# Side-chain replacements in a nanobody against a MoaD/ThiS family protein

The target is a MoaD/ThiS family protein from Chloroflexota: MAVVHIPASLRHLTGDRDQIEVPGATLRQVFAALDRECPALTALIIDDDDLRADIAIAIDGSILEGGGLVEPVGPDAEIYLVPPIGGGSVTQPPCSPRSPQE

The starting nanobody, numbered sequentially like the target: QVQLQESGGGLVQAGGSLRLSCAASGIISDVRNMAWYRQTPGKQRERIAIIFTSGFTMYVDSVKGRFTISRDDAKNTMYLQMNSLIPEDTAVYYCNLRTLDGDRFHSFWGRGTQVTVSS

The two are predicted to dock like this:
């Protein structure tokens, strides 16, 4: 299981969870599993089946340089999301990822 | 495949309102969200509003409080109500639908509709 660490600025989208454990051997698989847990979070990470240009990803202490969604992920990987500096204001109530319909 | 068709664009004076519609047709499965994007010449396309299957919505700050995204599931149609329009809202507006099939995200796009806000 990979551990996705959620920065404080995005925790309003995860119900204040600071980390989420998901399966996957690539970033693609990890973020697909993350979307099923928290769709609002992955909407800020993925654009057109690719990583958004304004998001940095660190895996096991190393900043991801290229590779994108095909990047391999170890079975106990520690993944950190680094949002852009500056932010939106507090806007909407937190998303509840636990109740996808259909 | 999914087909998206926007309507409702046009010319409007500053302070005015428009309502955009996006009708979705075709085989639609595994939908995660629908969104409105806009693009001005020379700039990258910007997502300004998004709505999830749960009904949860998010907006960029520049449109918050003025624009409202909504969805009518019975008609497979998404809307963007745009109030208090300003010249900076002038852009081509695109409808987007995203699916997740297995571990692959797919985006589907409309052809876009022009919105022009005169001062």
């Amino acid at each position: 299981m990979a551990v996705v660490h959620i920065p404080a600025s995005l925790r309003h989208l995860t119900g204040d969870r600071d980390q989420i454990e998901v399966p996957g051997a690539t970033l693609r698989q990890v973020f697909a599993a993350l979307d099923r847990e928290c769709p609002a979070l992955t909407a800020l990470i993925i654009d057109d089946d690719d990583l958004r240009a304004d998001i940095a990803i660190a895996i096991d202490g190393s900043i991801l340089e290229g590779g994108g969604l095909v990047e391999p992920v170890g079975p106990d990987a520690e993944i950190y999301l680094v949002p852009p500096i500056g932010g939106g204001s507090v806007t909407q109530p937190p998303c509840s990822p636990r109740s996808p319909q259909e | 495949q999914v087909q998206l068709q926007e309507s409702g664009g046009g010319l409007v004076q500053a302070g005015g309102s428009l309502r955009l519609s996006c009708a979705a047709s075709g085989i639609i499965s595994d939908v995660r969200n629908m969104a409105w994007y806009r693009q001005t010449p020379g700039k990258q396309r910007e997502r300004i509003a998004i709505i999830f299957t749960s009904g949860f919505t998010m907006y960029v700050d520049s449109v918050k409080g003025r624009f409202t995204i909504s969805r009518d599931d019975a008609k497979n149609t998404m809307y963007l109500q745009m109030n208090s329009l300003i010249p900076e809202d002038t852009a081509v507006y695109y409808c987007n639908l995203r699916t997740l099939d297995g571990d692959r995200f797919h985006s589907f796009w409309g052809r876009g509709t022009q919105v022009t806000v005169s001062s």

All structures and outcomes here are model predictions rather than experimental results.

1. The binder bearing isoleucine in place of Phe52, tyrosine in place of Asp103 and leucine in place of Phe105 is predicted to engage the target far less tightly than the parent (the best design so far). The parent's Phe52, in CDR2, rests on the target's Pro39, Ala40 and Ala43. In CDR3, Asp103 meets target Arg28 and Gln29, while Phe105 covers Phe31, Ala32, Asp35, Ile46 and Asp49. The mutant has no reliable pose, perhaps because smaller side chains cover these patches poorly.

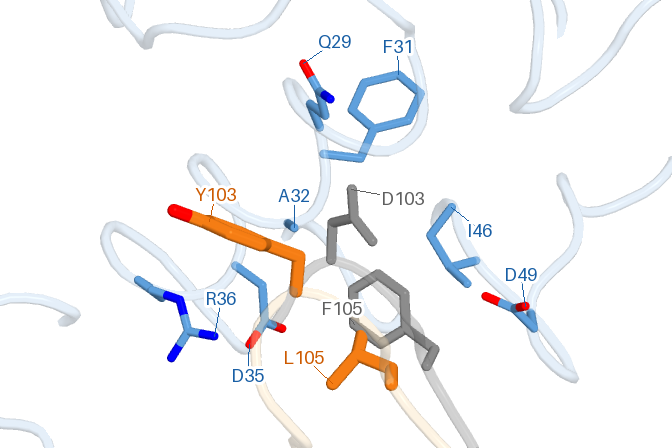
Leu105 and Tyr103 overlaid on the parent's pose near target Gln29, Phe31 and Ile46, with old side chains gray, new ones orange and target residues blue. Here and below, any dashes link polar atoms that lie close in one sampled model; a bond that most other predictions lack is treated as absent in the text.

2. Isoleucine in place of Leu100 with tyrosine in place of Arg104 is expected to leave the binder less able to bind. The parent's Leu100 lies against the target's Ala32, Asp35 and Arg36, and Arg104 forms a salt bridge with target Asp49 despite sitting near the like-charged Arg28. Tyrosine cannot keep that bridge, but the mutant's pose is too uncertain to establish a cause.

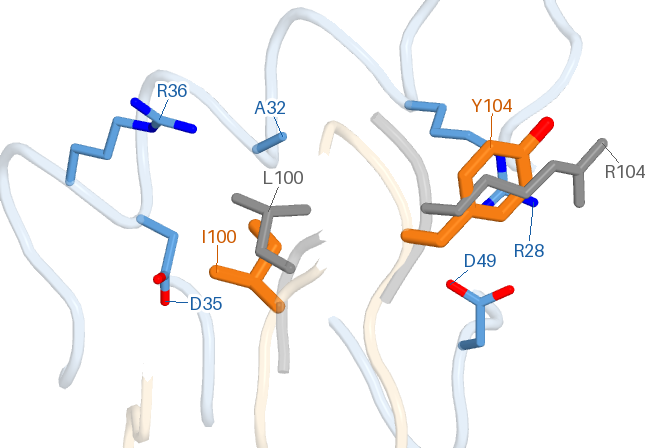
Ile100 and Tyr104 with target Arg28, Ala32, Asp35 and Asp49.

3. Our calculations indicate that asparagine in place of Arg98 and tyrosines in place of Asp103 and Arg104 favor complex formation. The pose shifts, and Asn98 gives up arginine's contacts with the target's Ile46 and Asp47. Tyr103 keeps target Arg28 and Gln29, reaches Ala32 and adds a backbone hydrogen bond to Arg28. Tyr104 leans on Arg28, without the old salt bridge or repulsion. Broader packing and relieved repulsion may outweigh the losses, though no replacement can be credited alone. This mutant becomes the parent.

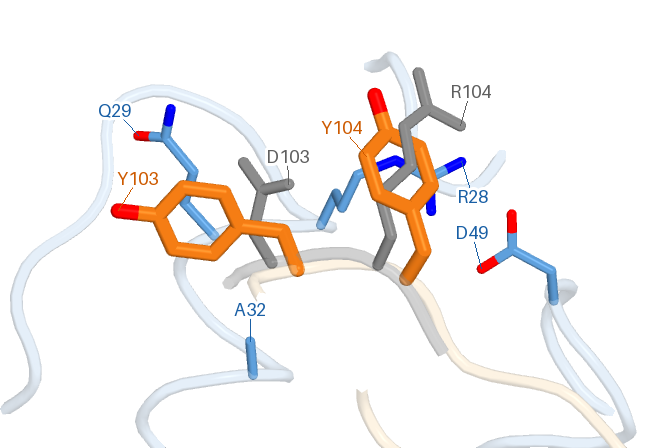
Tyr103 and Tyr104 with target Arg28, Gln29, Ala32 and Asp49.

4. The binder bearing leucine in place of Tyr103 and tyrosine in place of His106 is predicted to hold the target far less tightly than the parent. His106 only grazes the target's Asp48, whereas Tyr103 spreads over the helix carrying Arg28. Losing that ring may matter, although no dependable pose emerges.

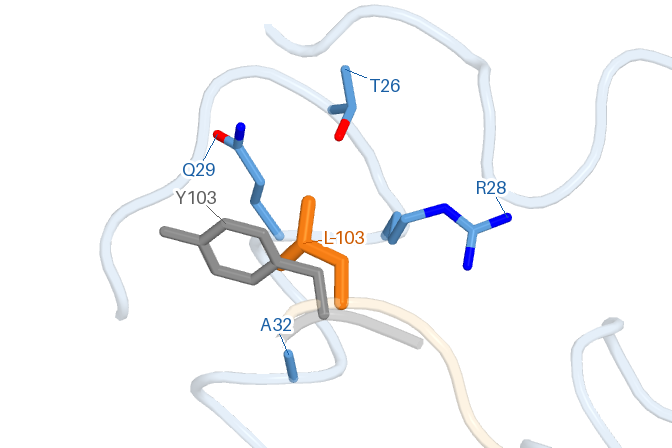
Leu103 overlaid on the parent's pose near target Arg28, Gln29 and Ala32.

5. Glutamate in place of Gly55, methionine in place of Tyr103 and leucine in place of Phe105 are expected to leave the binder much less able to bind. Gly55, in CDR2, has no lasting target contact, but the other replacements remove two well-packed CDR3 rings. Their loss plausibly explains the uncertain pose.

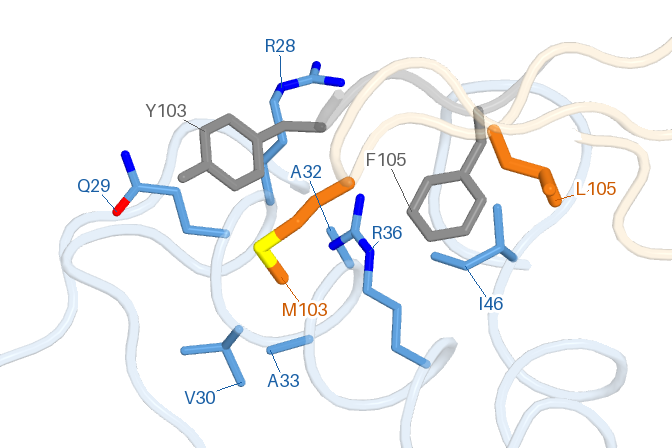
Leu105 and Met103 overlaid on the parent's pose near target Arg28, Ala32 and Ile46.

6. Calculations indicate that methionine in place of Phe52, isoleucine in place of Phe56 and alanine in place of Tyr104 strongly disfavor the complex. In the parent, these rings touch the target around Ala40, at Pro93 and Pro94, and at Arg28, respectively. Flat rings generally pack well against proline and arginine, and the mutant lacking them has no trustworthy pose.

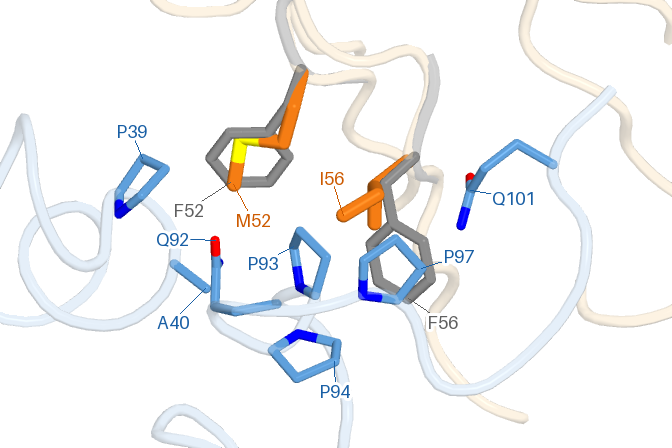
Met52 and Ile56 overlaid on the parent's pose near target Pro39, Ala40, Pro93 and Pro94.

7. With histidine in place of Arg32 and phenylalanine in place of Tyr103, the binder is predicted to engage far less tightly than the parent. Arg32, in CDR1, makes a salt bridge to the target's Asp35 and a hydrogen bond to Thr42. Shorter, mostly neutral histidine would struggle to keep these, while phenylalanine lacks only tyrosine's hydroxyl. Without a reliable pose, either could be responsible.

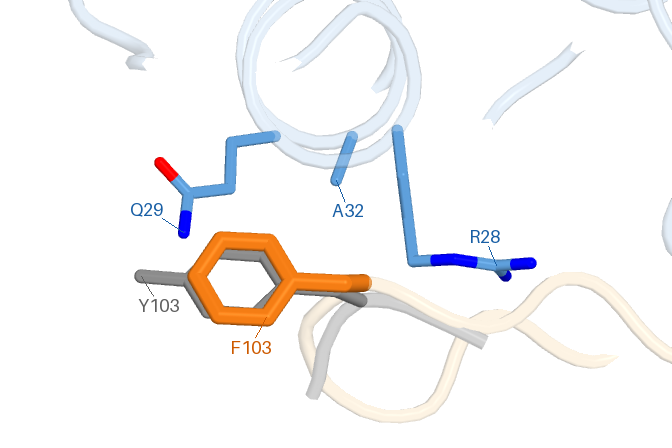
Phe103 overlaid on the parent's pose near target Arg28, Gln29 and Ala32.

8. Aspartate in place of His106 with proline in place of Ser107 is expected to leave the binder much less able to bind. Both CDR3 positions adjoin the target's Asp48, with which Ser107 makes a backbone hydrogen bond. The new pose is unresolved, but aspartate could repel Asp48, and proline constrains the backbone and lacks an amide hydrogen.

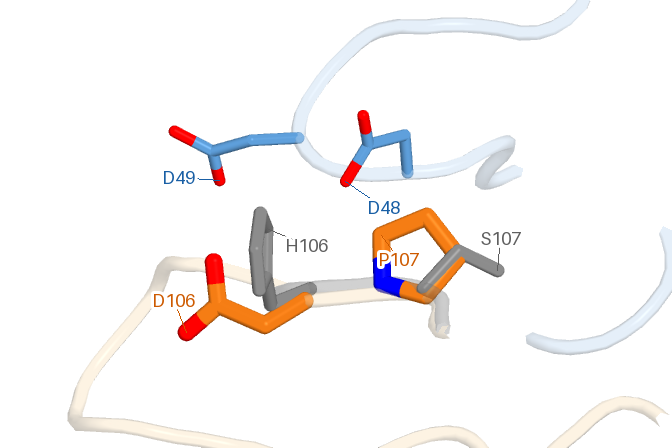
Pro107 and Asp106 overlaid on the parent's pose near target Asp48 and Asp49.

9. Our calculations indicate that glutamine in place of Arg32, arginine in place of Tyr59 and phenylalanine in place of Leu100 strongly disfavor association. Tyr59, in CDR2, has no persistent target contact. Glutamine cannot form the salt bridge to target Asp35, and phenylalanine may crowd Ala32 and Asp35, where leucine sits. No credible pose is available to confirm this.

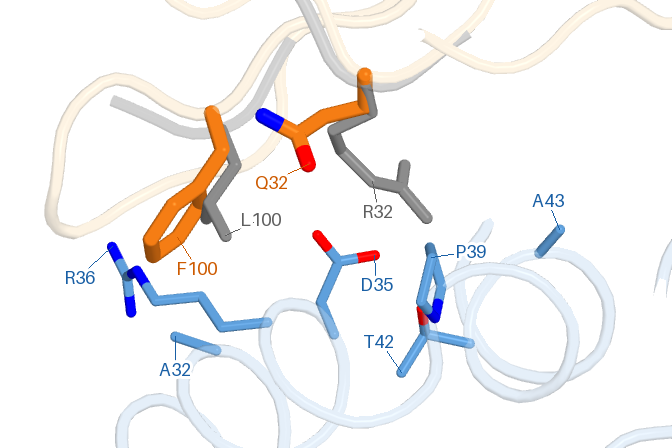
Gln32 and Phe100 overlaid on the parent's pose near target Ala32, Asp35 and Thr42.

10. The binder bearing tryptophan in place of Phe56, arginine in place of Met58 and isoleucine in place of Phe105 is predicted to engage far less tightly than the parent. The two CDR2 replacements bring bulk and charge to positions touching the target's Pro93, Pro94 and Val90. Isoleucine may also underfill the site beside target Phe31 and Ile46. The resulting pose is uncertain.

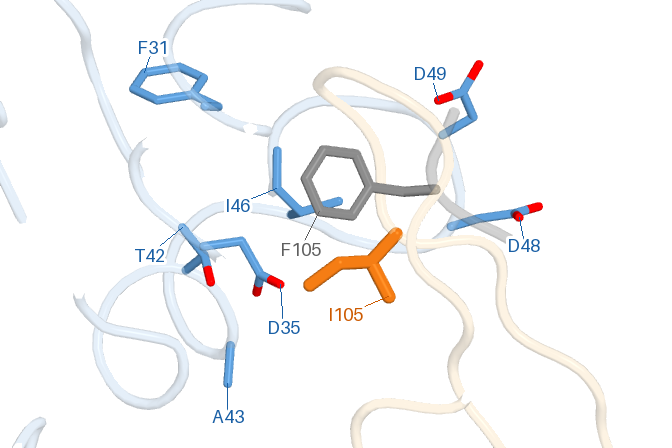
Ile105 overlaid on the parent's pose near target Phe31, Asp35 and Ile46.

11. Aspartate in place of Phe52, leucine in place of Met58 and tryptophan in place of Phe105 are expected to leave the binder much less able to bind. No dependable pose emerges. Leucine preserves the nonpolar character facing target Val90, but aspartate puts a charge at the nonpolar patch around Ala40, and tryptophan may be too large beside Ile46.

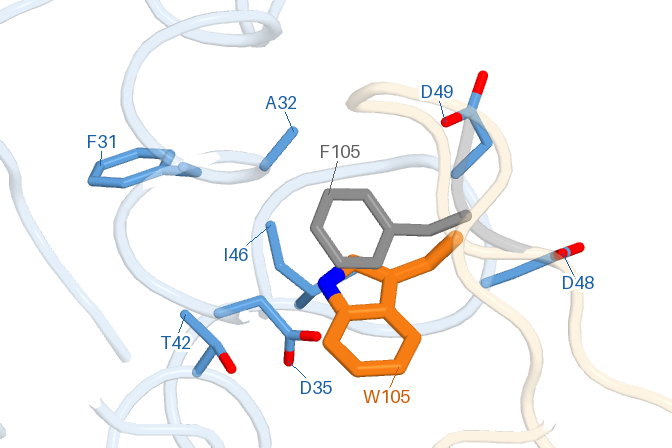
Trp105 overlaid on the parent's pose near target Phe31, Asp35 and Ile46.

12. Calculations indicate that valine in place of Ile50, tyrosine in place of Phe52 and histidine in place of Gly102 strongly disfavor the complex. Ile50, in CDR2, just brushes the target's Ala43, and Gly102's backbone hydrogen-bonds to target Arg36. A hydroxyl at the nonpolar patch or a side chain at this CDR3 glycine could be disruptive, but the pose is unresolved.

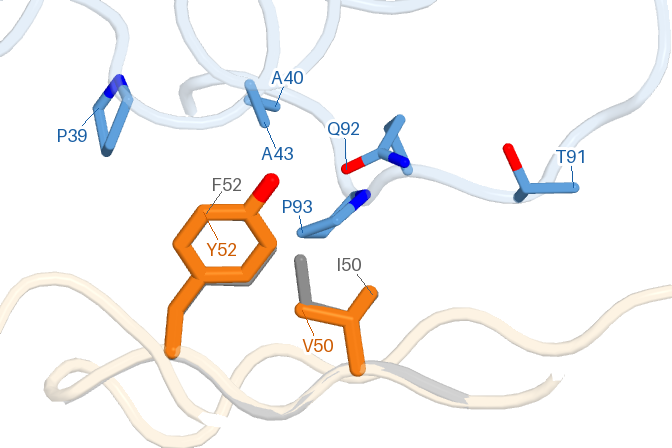
Tyr52 and Val50 overlaid on the parent's pose near target Pro39, Ala40 and Ala43.

13. The binder bearing phenylalanine in place of Ser29 and isoleucine in place of Leu100 is predicted to engage the target more tightly than the parent. CDR1 position 29 makes no lasting target contact before or after. Ile100 keeps the target's Ala32 but loses Asp35, while the binder's Gly102 and Phe105 lose target Arg36 and Phe31, respectively. These contacts do not explain the gain. This mutant becomes the parent, so both replacements from mutant 2 are now carried forward, in a different context.

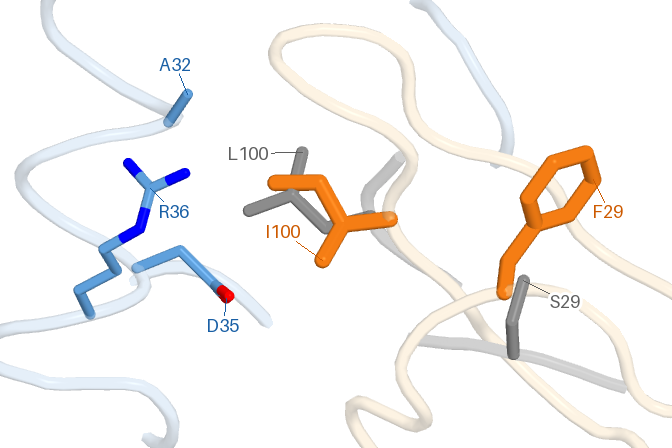
Ile100 and Phe29 with target Ala32, Asp35 and Arg36.

14. Methionine in place of Phe52 with leucine in place of Tyr104 is expected to leave the binder much less able to bind. Both new side chains keep their predecessors' partners, and a few contacts appear elsewhere, but Tyr103 loses its backbone hydrogen bond to target Arg28. The contacts hardly account for so large a drop, although rings may fit these surfaces better.

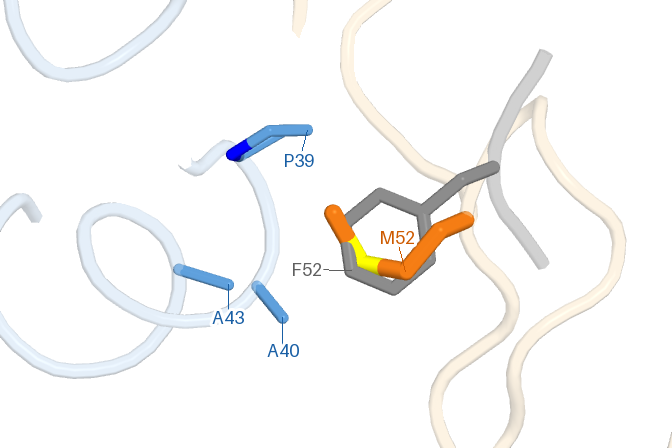
Met52 with target Pro39, Ala40 and Ala43.

15. Our calculations indicate that leucine in place of Arg32, phenylalanine in place of Ile100 and leucine in place of Phe105 strongly disfavor association. The parent's three residues cluster around the target's Ala32 and Asp35. Removing the charge partner of Asp35 while reshaping the nearby packing may explain the lack of a reliable pose.

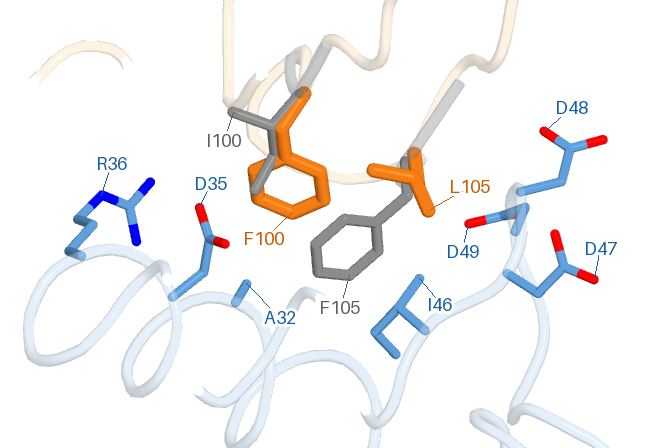
Leu105 and Phe100 overlaid on the parent's pose near target Ala32, Asp35 and Ile46.

16. With valine in place of Arg32, isoleucine in place of Phe52 and leucine in place of Phe105, the binder is predicted to engage far less tightly than the parent. The pose is uncertain, possibly because the salt bridge to target Asp35 disappears along with the rings covering Ala40 and Ile46.

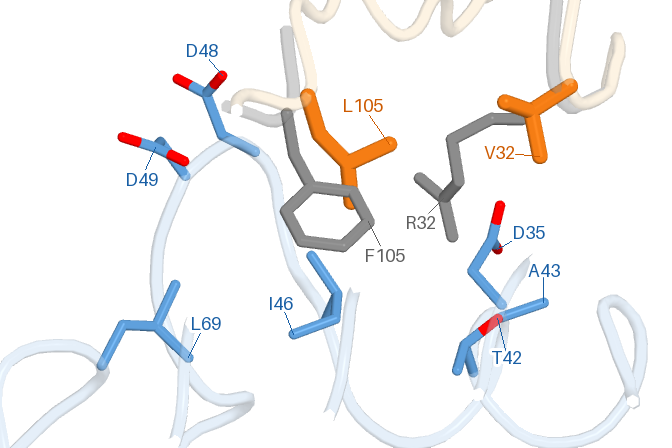
Leu105 and Val32 overlaid on the parent's pose near target Asp35, Ala43 and Ile46.

17. Isoleucine in place of Phe52, serine in place of Tyr103 and threonine in place of Phe105 are expected to leave the binder much less able to bind. Three rings become smaller side chains, two of them polar, probably reducing coverage of the target's helices. No credible pose results.

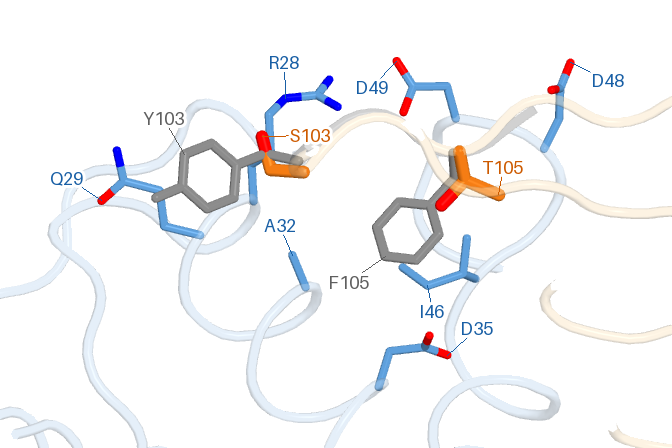
Thr105 and Ser103 overlaid on the parent's pose near target Arg28, Ala32 and Ile46.

The best design is mutant 13, carrying Phe29, Asn98, Ile100, Tyr103 and Tyr104. It has a confidently modelled interface and is predicted to bind far better than the starting nanobody.

Its sequence is: QVQLQESGGGLVQAGGSLRLSCAASGIIFDVRNMAWYRQTPGKQRERIAIIFTSGFTMYVDSVKGRFTISRDDAKNTMYLQMNSLIPEDTAVYYCNLNTIDGYYFHSFWGRGTQVTVSS

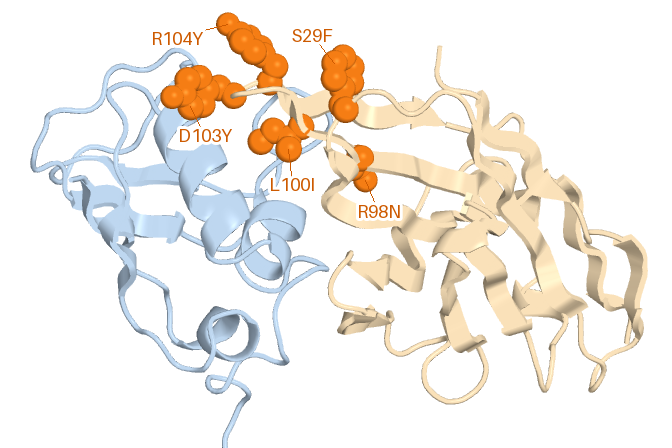
The final complex, with the target pale blue, the binder pale orange and side chains that differ from the start as orange spheres.

For this target, the predictions favor aromatic side chains against its helices: Phe52 on target Pro39, Ala40 and Ala43, Phe56 on Ala40, Tyr103 along Arg28, Gln29 and Ala32, Tyr104 on Arg28, and Phe105 across Ala32, Asp35 and Ile46. They also favor arginine at binder position 32 to pair with target Asp35, and an aliphatic residue at 100 beside Ala32. Backbone hydrogen bonds link the binder's Phe105 and Ser107 to the target's Asp49 and Asp48, and framework Arg47 bonds to the backbone of target Ala43.

The predictions argue against replacing Arg32, Phe52, Tyr103 or Phe105, putting phenylalanine at 100, or placing acid or proline beside target Asp48. Every mutant combines replacements, so these preferences for individual positions remain inferences.